Side-chain swaps in an antibody Fv against a bacterial carrier domain-containing protein

The target was a bacterial carrier domain-containing protein: MTNEEITGKVQEIFRDVFQAPELVINPEMTANDVDKWDSLTHLTMIARVEEAFGFRFKLKEMVKMKNVGDMLIIINEKVNA

The starting Fv, numbered sequentially along each chain, was: VH: QVQLQESGPGLVKPSETLSLTCTVSGFSISNYNLHWVRQAPGKGLEWLGVIYLEGLTFYNTPFTSRLTISVDTSKNQFSLKLSSVTAADTAVYYCARRDDNGEEHWGQGTLVTVSS VL: EIVLTQSPDFQSVTPKEKVTITCRASQSVSKALHWYQQKPDQSPKLLIKHISELVSGIPSRFSGSGSGTDFTLTINSLEAEDAATYYCQQSLSSPLTFGQGTKLEIK

Predicted complex (target, then binder):
Amino acid sequence: MTNEEITGKVQEIFRDVFQAPELVINPEMTANDVDKWDSLTHLTMIARVEEAFGFRFKLKEMVKMKNVGDMLIIINEKVNA
Amino acid sequence: QVQLQESGPGLVKPSETLSLTCTVSGFSISNYNLHWVRQAPGKGLEWLGVIYLEGLTFYNTPFTSRLTISVDTSKNQFSLKLSSVTAADTAVYYCARRDDNGEEHWGQGTLVTVSS
Amino acid sequence: EIVLTQSPDFQSVTPKEKVTITCRASQSVSKALHWYQQKPDQSPKLLIKHISELVSGIPSRFSGSGSGTDFTLTINSLEAEDAATYYCQQSLSSPLTFGQGTKLEIK
Repeated sequence: MTNEEITGKVQEIFRDVFQAPELVINPEMTANDVDKWDSLTHLTMIARVEEAFGFRFKLKEMVKMKNVGDMLIIINEKVNA
Repeated sequence: QVQLQESGPGLVKPSETLSLTCTVSGFSISNYNLHWVRQAPGKGLEWLGVIYLEGLTFYNTPFTSRLTISVDTSKNQFSLKLSSVTAADTAVYYCARRDDNGEEHWGQGTLVTVSS
Repeated sequence: EIVLTQSPDFQSVTPKEKVTITCRASQSVSKALHWYQQKPDQSPKLLIKHISELVSGIPSRFSGSGSGTDFTLTINSLEAEDAATYYCQQSLSSPLTFGQGTKLEIK
């Protein structure tokens, strides 16, 4: 699975969960950038990503995830291992 | 001290490839989002793209076919290549690091002129 | 792509006066709206991040406000050193985009 395919799937999840239908994600993006991104929607988004890609984030990965760039890298590693 | 510095040829012929390097010090490039921004003389700022880690790249739409941003972690450098240049690509080119905490570090900029 | 339109393009102002610069986005940028200052022959300098968060080392006469699509940079009691071009910039959606700039001159 390419980075472009991963990005597209994550972007659709973000658009739905954060109610931002025209959002185009970028690797700097954090919760500070997005109005509807709070602790509850964060957990919803994580669950949607886990379901879409067929893996679970480890606790250490979730704690160290600083931005969307980190999320995309972790997904790539999990799905292409 | 965090520093970034652009380097490369100041003059590039039309149709050739513009190639710039940003040399960084005071931090490891593998930990940050690294950007290229340009400014045509007398004009505003134009974002070109970003690289995160060694291969996650996002480019501004008009540049997707001509622009490559890459890193060399062993030299603590990241680079810009823009192919098939025209006079419209004449600009000051900046490299920049953007932090989560609002600290930003920009290079001084380097002028590249596209002319015969 | 999100277009940022600043107003005015140019303003000549007297020292000690209050200056406002507006930025309008073509769609919501949520909280991801930032302000930069650029003096002649210098790289851009971040003044305000996320609408209203003043960057460390920036004078308190600078402030930002707004939400969604309409944003304002305010300079209370303008100083001569504030003569520069000011840009808004959004980081919500790729591609990242800047406003066209507002040039301030001192009268």

Every structure and binding outcome described here came from computation rather than experiment.

The first mutant put glutamine in place of heavy Leu53, a CDR-H2 residue that lay against target Ile73. Predicted binding went up, and this became the reference, the design to build on and beat. The glutamine only grazed target Asp70 and Ile73, so its contacts did not explain the gain.

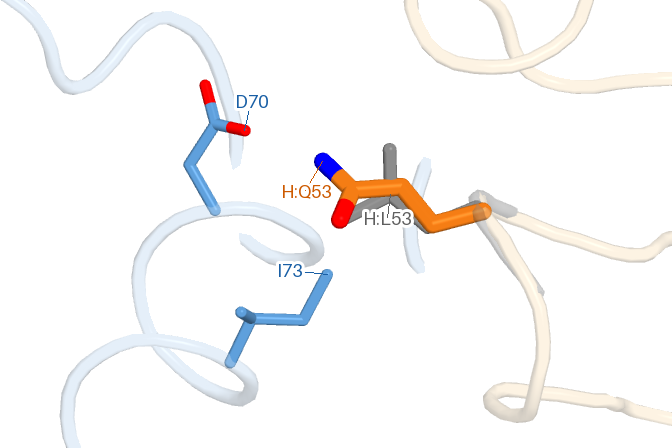
Glutamine (orange) in place of heavy Leu53 (gray), with target Asp70 and Ile73 (blue). Only one of the repeated predictions is pictured each time, with dashes for its possible hydrogen bonds; a bond that most other predictions lack is treated as absent in the text.

Next came serine in place of heavy Asn101, which sat in CDR-H3 without lasting contact with the target. This mutant was no different from the reference in predicted binding and was set aside. Serine did not engage the target either, which probably explained the indifference.

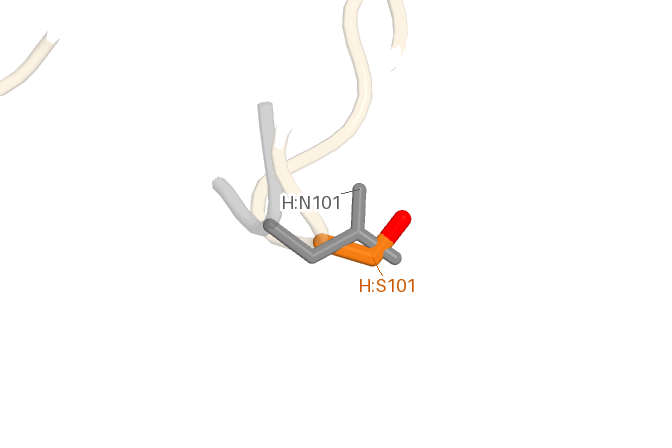
Serine in place of heavy Asn101, with no target residue near enough to draw.

Glutamine was then tried in place of heavy Arg98, a CDR-H3 residue that rested against target Glu28 and formed a salt bridge with it. Modelled binding suffered badly, and arginine stayed. Glutamine made no steady contact, and heavy Asn33 left target Pro27. Removing a positive partner from Glu28 was the likely cost.

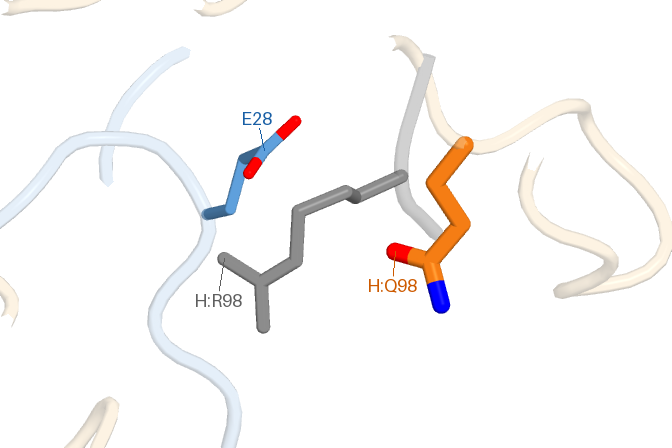
Glutamine in place of heavy Arg98, with target Glu28.

A double mutant carried glutamine in place of heavy Asp100 and tyrosine in place of light Ser91. The aspartate had hydrogen-bonded to target Asn32, while the serine, in CDR-L3, had bonded through its backbone to target Asn26. Predicted binding went down sharply, and neither swap was kept. Heavy Gln100 only brushed target Thr30 and Asn67. The tyrosine retained the backbone bond and pressed against target Asp33, whose backbone bond to light Lys31 disappeared. Crowding by the ring or the lost bond to Asn32 could have been responsible, but the swaps were not tested separately.

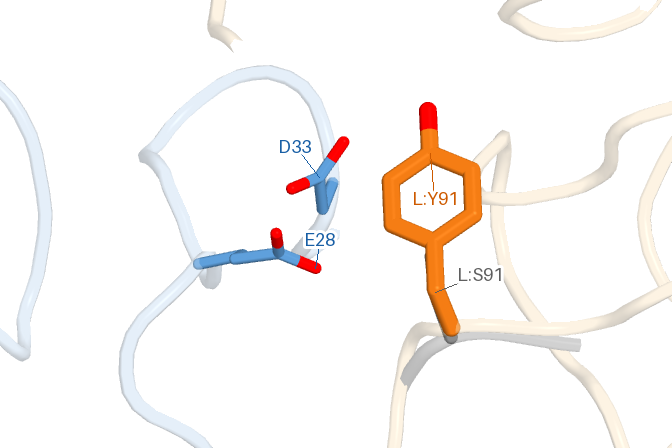
Tyrosine in place of light Ser91, with target Glu28 and Asp33.

The next swap was lysine in place of light Leu92, which touched target Leu23 and Asp33 and made a backbone hydrogen bond to target Asn26. The mutant was predicted to be a far weaker binder than the reference and was dropped. It could not be placed reliably on the target, leaving its contacts unknown. A charge may have been poorly tolerated beside the nonpolar Leu23.

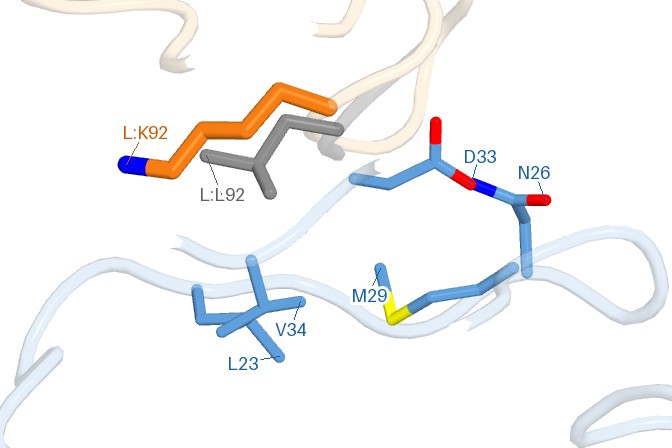
Lysine in place of light Leu92, with target Leu23, Asn26, Met29, Asp33 and Val34.

Phenylalanine was also tried in place of light Leu92, starting from the same contacts with target Leu23, Asn26 and Asp33. Computed binding improved, and this mutant became the reference. The ring lay against target Leu23 and Val34, giving up the Asp33 contact and the bond to Asn26. A hydrophobic patch that rewarded a larger nonpolar surface would account for both swaps at this position.

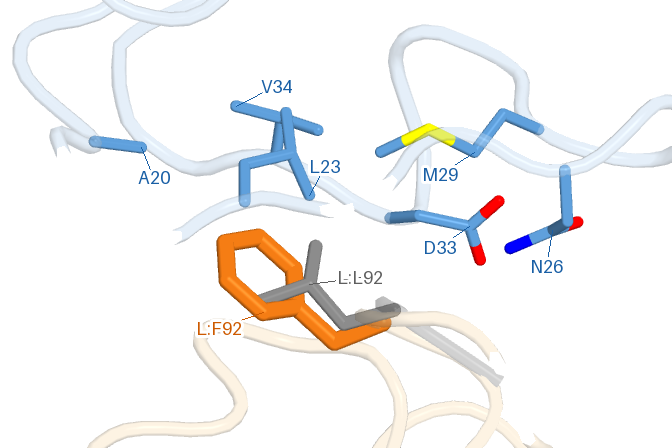
Phenylalanine in place of light Leu92, with target Ala20, Leu23, Asn26, Met29, Asp33 and Val34.

Another double mutant put arginine in place of both light Lys31 and light Ser91. The lysine, in CDR-L1, ran along the target loop from Asn32 to Asp35 and hydrogen-bonded to the backbones of target Ala31 and Asp33. The serine offered only its backbone bond to target Asn26. Predicted binding went up, and both arginines entered the reference. Light Arg31 bonded to the backbones of target Asn32 and Asp33 and touched Asp35. Light Arg91 kept the Asn26 bond and added a salt bridge to target Glu28, which also gained a hydrogen bond from heavy Asn33. The new charge pair was a plausible cause, although this mutant alone could not assign the credit.

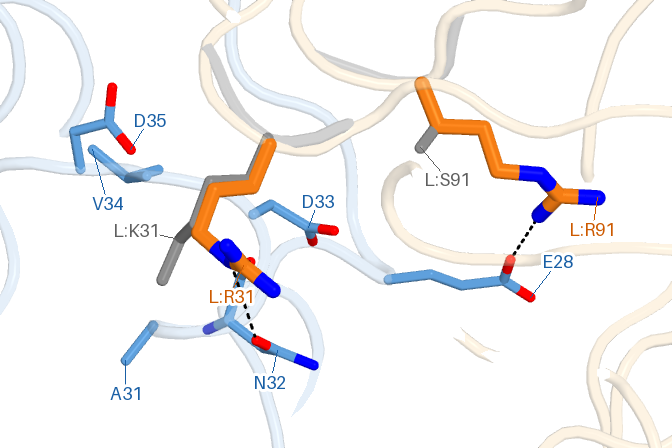
Arginine in place of light Lys31 and light Ser91, with target Glu28 and Ala31 through Asp35.

Histidine then went in place of light Arg91, the partner of target Glu28 and Asn26. The result was a much weaker predicted binder than the reference, so arginine remained. Histidine preserved the backbone bond to Asn26, but its side chain touched and hydrogen-bonded to target Asp33. Glu28 lost both the salt bridge and its bond to heavy Asn33. Being shorter and mostly uncharged, histidine probably could not serve that carboxylate as arginine had.

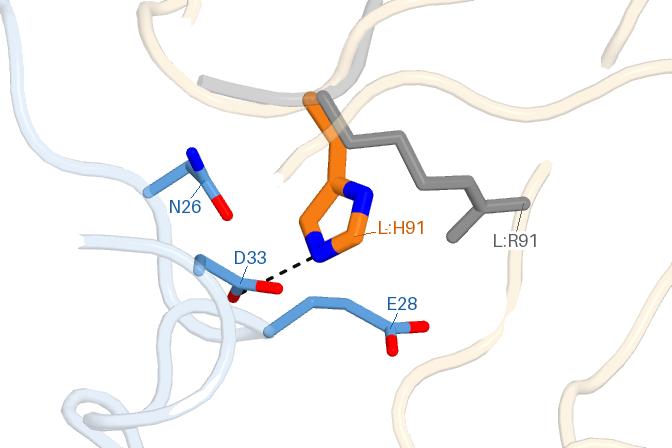
Histidine in place of light Arg91, with target Asn26, Glu28 and Asp33.

Farther along CDR-L3, methionine was put in place of light Ser93, which hydrogen-bonded to the backbone of target Val24. Modelled binding suffered greatly, and the swap was discarded. Methionine leaned on target Leu23 and Val24 but lacked the hydrogen bond, and the backbone bond between light Arg31 and target Asp33 also vanished. Added nonpolar contact apparently could not replace a small, well-placed hydroxyl.

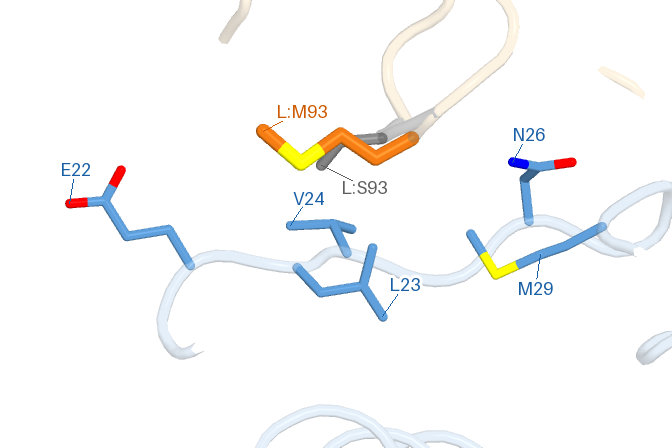
Methionine in place of light Ser93, with target Glu22, Leu23, Val24, Asn26 and Met29.

The following mutant restored lysine in place of light Arg31, which held the backbones of target Asn32 and Asp33 and touched Asp35. Predicted binding stayed put, and the reference kept its arginine. Lysine contacted the same residues and maintained the backbone-to-backbone bond with Asp33. Since either basic residue served here, the gain from the paired arginines most likely came from light Arg91.

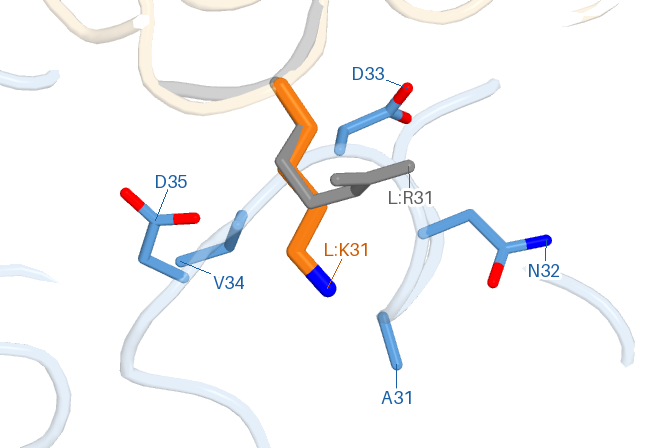
Lysine in place of light Arg31, with target Ala31 through Asp35.

In CDR-H2, arginine in place of heavy Tyr52 was combined with glutamate in place of heavy Phe58. The tyrosine lay against target Pro27, Asn67, Gly69 and Ile73 and hydrogen-bonded to Asn67 and Asp70, while the phenylalanine touched target Thr7 and Pro27. This mutant was computed to bind far more weakly than the reference and was rejected. No trustworthy arrangement of the complex emerged. Aromatic rings often sit well against proline, so exchanging them for charges plausibly undid the fit around Pro27, though neither swap could be blamed individually.

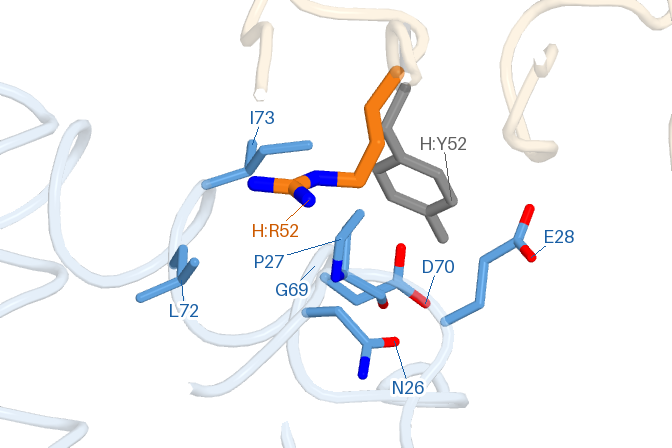
Arginine in place of heavy Tyr52, laid onto the earlier design's pose, with target residues including Pro27, Gly69, Asp70 and Ile73.

Threonine was next tried in place of light Glu53, a CDR-L2 residue in glancing contact with target Asn32. Predicted binding was essentially unaffected, and the reference stood. Threonine had no lasting hold on the target, suggesting a peripheral position. Elsewhere, heavy Asp100 gained a salt bridge to target Lys66, while light Ser30 lost hydrogen bonds to target Asp33 and Asp35.

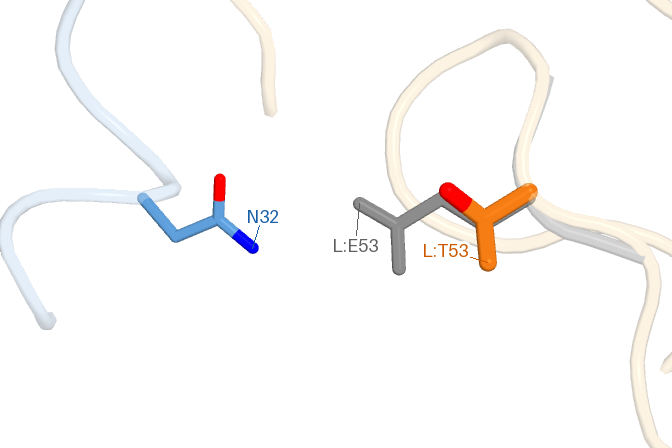
Threonine in place of light Glu53, with target Asn32.

Leucine was then put in place of light Arg91, which bridged to target Glu28 and bonded through its backbone to target Asn26. Expected binding went down, and arginine was retained. The backbone bond survived, as it had with every residue tried here, but Glu28 again lost the salt bridge and its bond to heavy Asn33. Like histidine, leucine pointed to arginine's charge and reach as the likely advantage.

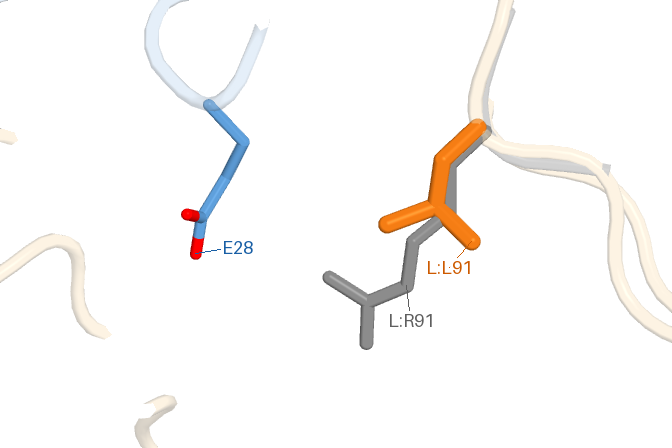
Leucine in place of light Arg91, with target Glu28.

In CDR-L1, arginine went in place of light Gln27, which only skimmed target Glu22. The mutant was about equal to the reference in modelled binding and was not adopted. Arginine settled against Glu22 and formed a salt bridge, while light Ser30 lost its bond to the backbone of target Asp33. A charge pair at the edge of an interface may add little because water competes for both partners.

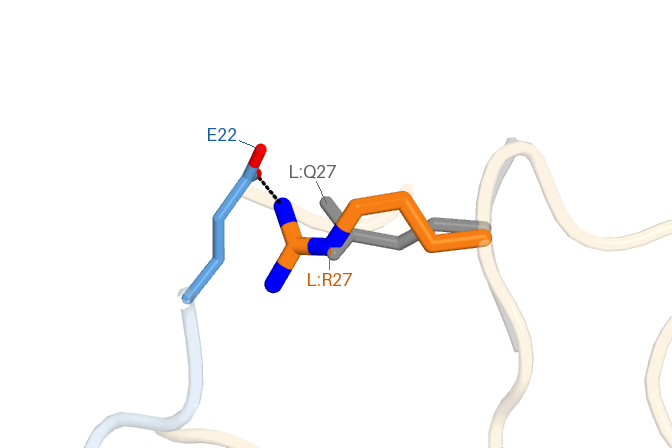
Arginine in place of light Gln27, with target Glu22.

Isoleucine was tried in place of heavy Gln53, which made faint contact with target Lys66, Asp70 and Ile73. Computed binding was largely unaffected, and glutamine stayed. Isoleucine rested against Ile73, but heavy Glu54 lost its own contact there, so one contact may simply have replaced another. Why isoleucine matched glutamine when leucine had fallen short in an earlier design remained unclear.

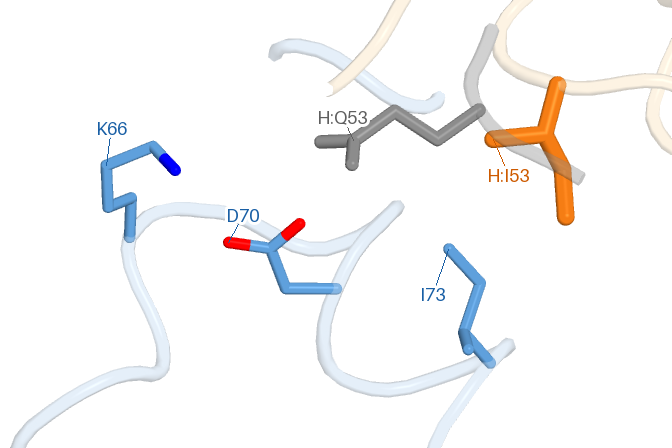
Isoleucine in place of heavy Gln53, with target Lys66, Asp70 and Ile73.

The best design overall carried glutamine in place of heavy Leu53, arginine in place of light Lys31 and light Ser91, and phenylalanine in place of light Leu92. It was predicted to bind far better than the starting Fv, with a confidently modelled interface.

Its sequence was: VH: QVQLQESGPGLVKPSETLSLTCTVSGFSISNYNLHWVRQAPGKGLEWLGVIYQEGLTFYNTPFTSRLTISVDTSKNQFSLKLSSVTAADTAVYYCARRDDNGEEHWGQGTLVTVSS VL: EIVLTQSPDFQSVTPKEKVTITCRASQSVSRALHWYQQKPDQSPKLLIKHISELVSGIPSRFSGSGSGTDFTLTINSLEAEDAATYYCQQRFSSPLTFGQGTKLEIK

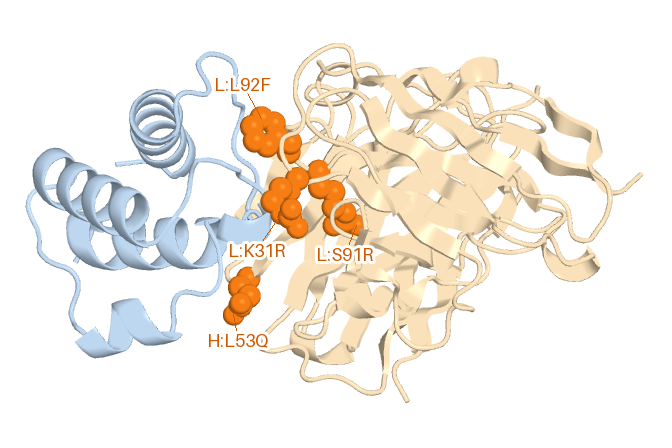
The final complex, with the target in pale blue, the binder in pale orange and the side chains that differ from the start as orange spheres.

For this target, the predictions favored long, positive side chains near target Glu28. Arginine was preferred at light 91, with heavy Asn33 and His35 hydrogen-bonding to the same glutamate. Heavy Arg98 also mattered when tested, although it made no steady contact in the final model. At light 92 the predictions favored a large nonpolar ring against target Leu23 and Val34, and at light 93 a small hydroxyl able to reach the Val24 backbone. They also favored keeping the aromatic pair of heavy Tyr52 and Phe58 around target Pro27, and accepted either lysine or arginine at light 31, bonded through its backbone to target Asp33.

The swaps to avoid, by the same predictions, were those that removed a positive partner of target Glu28, put lysine at light 92, added bulk at light 93 or replaced the heavy-chain aromatic pair with charges. Those tried at heavy 101, light 27 and light 53 made little predicted difference, even when they added a salt bridge.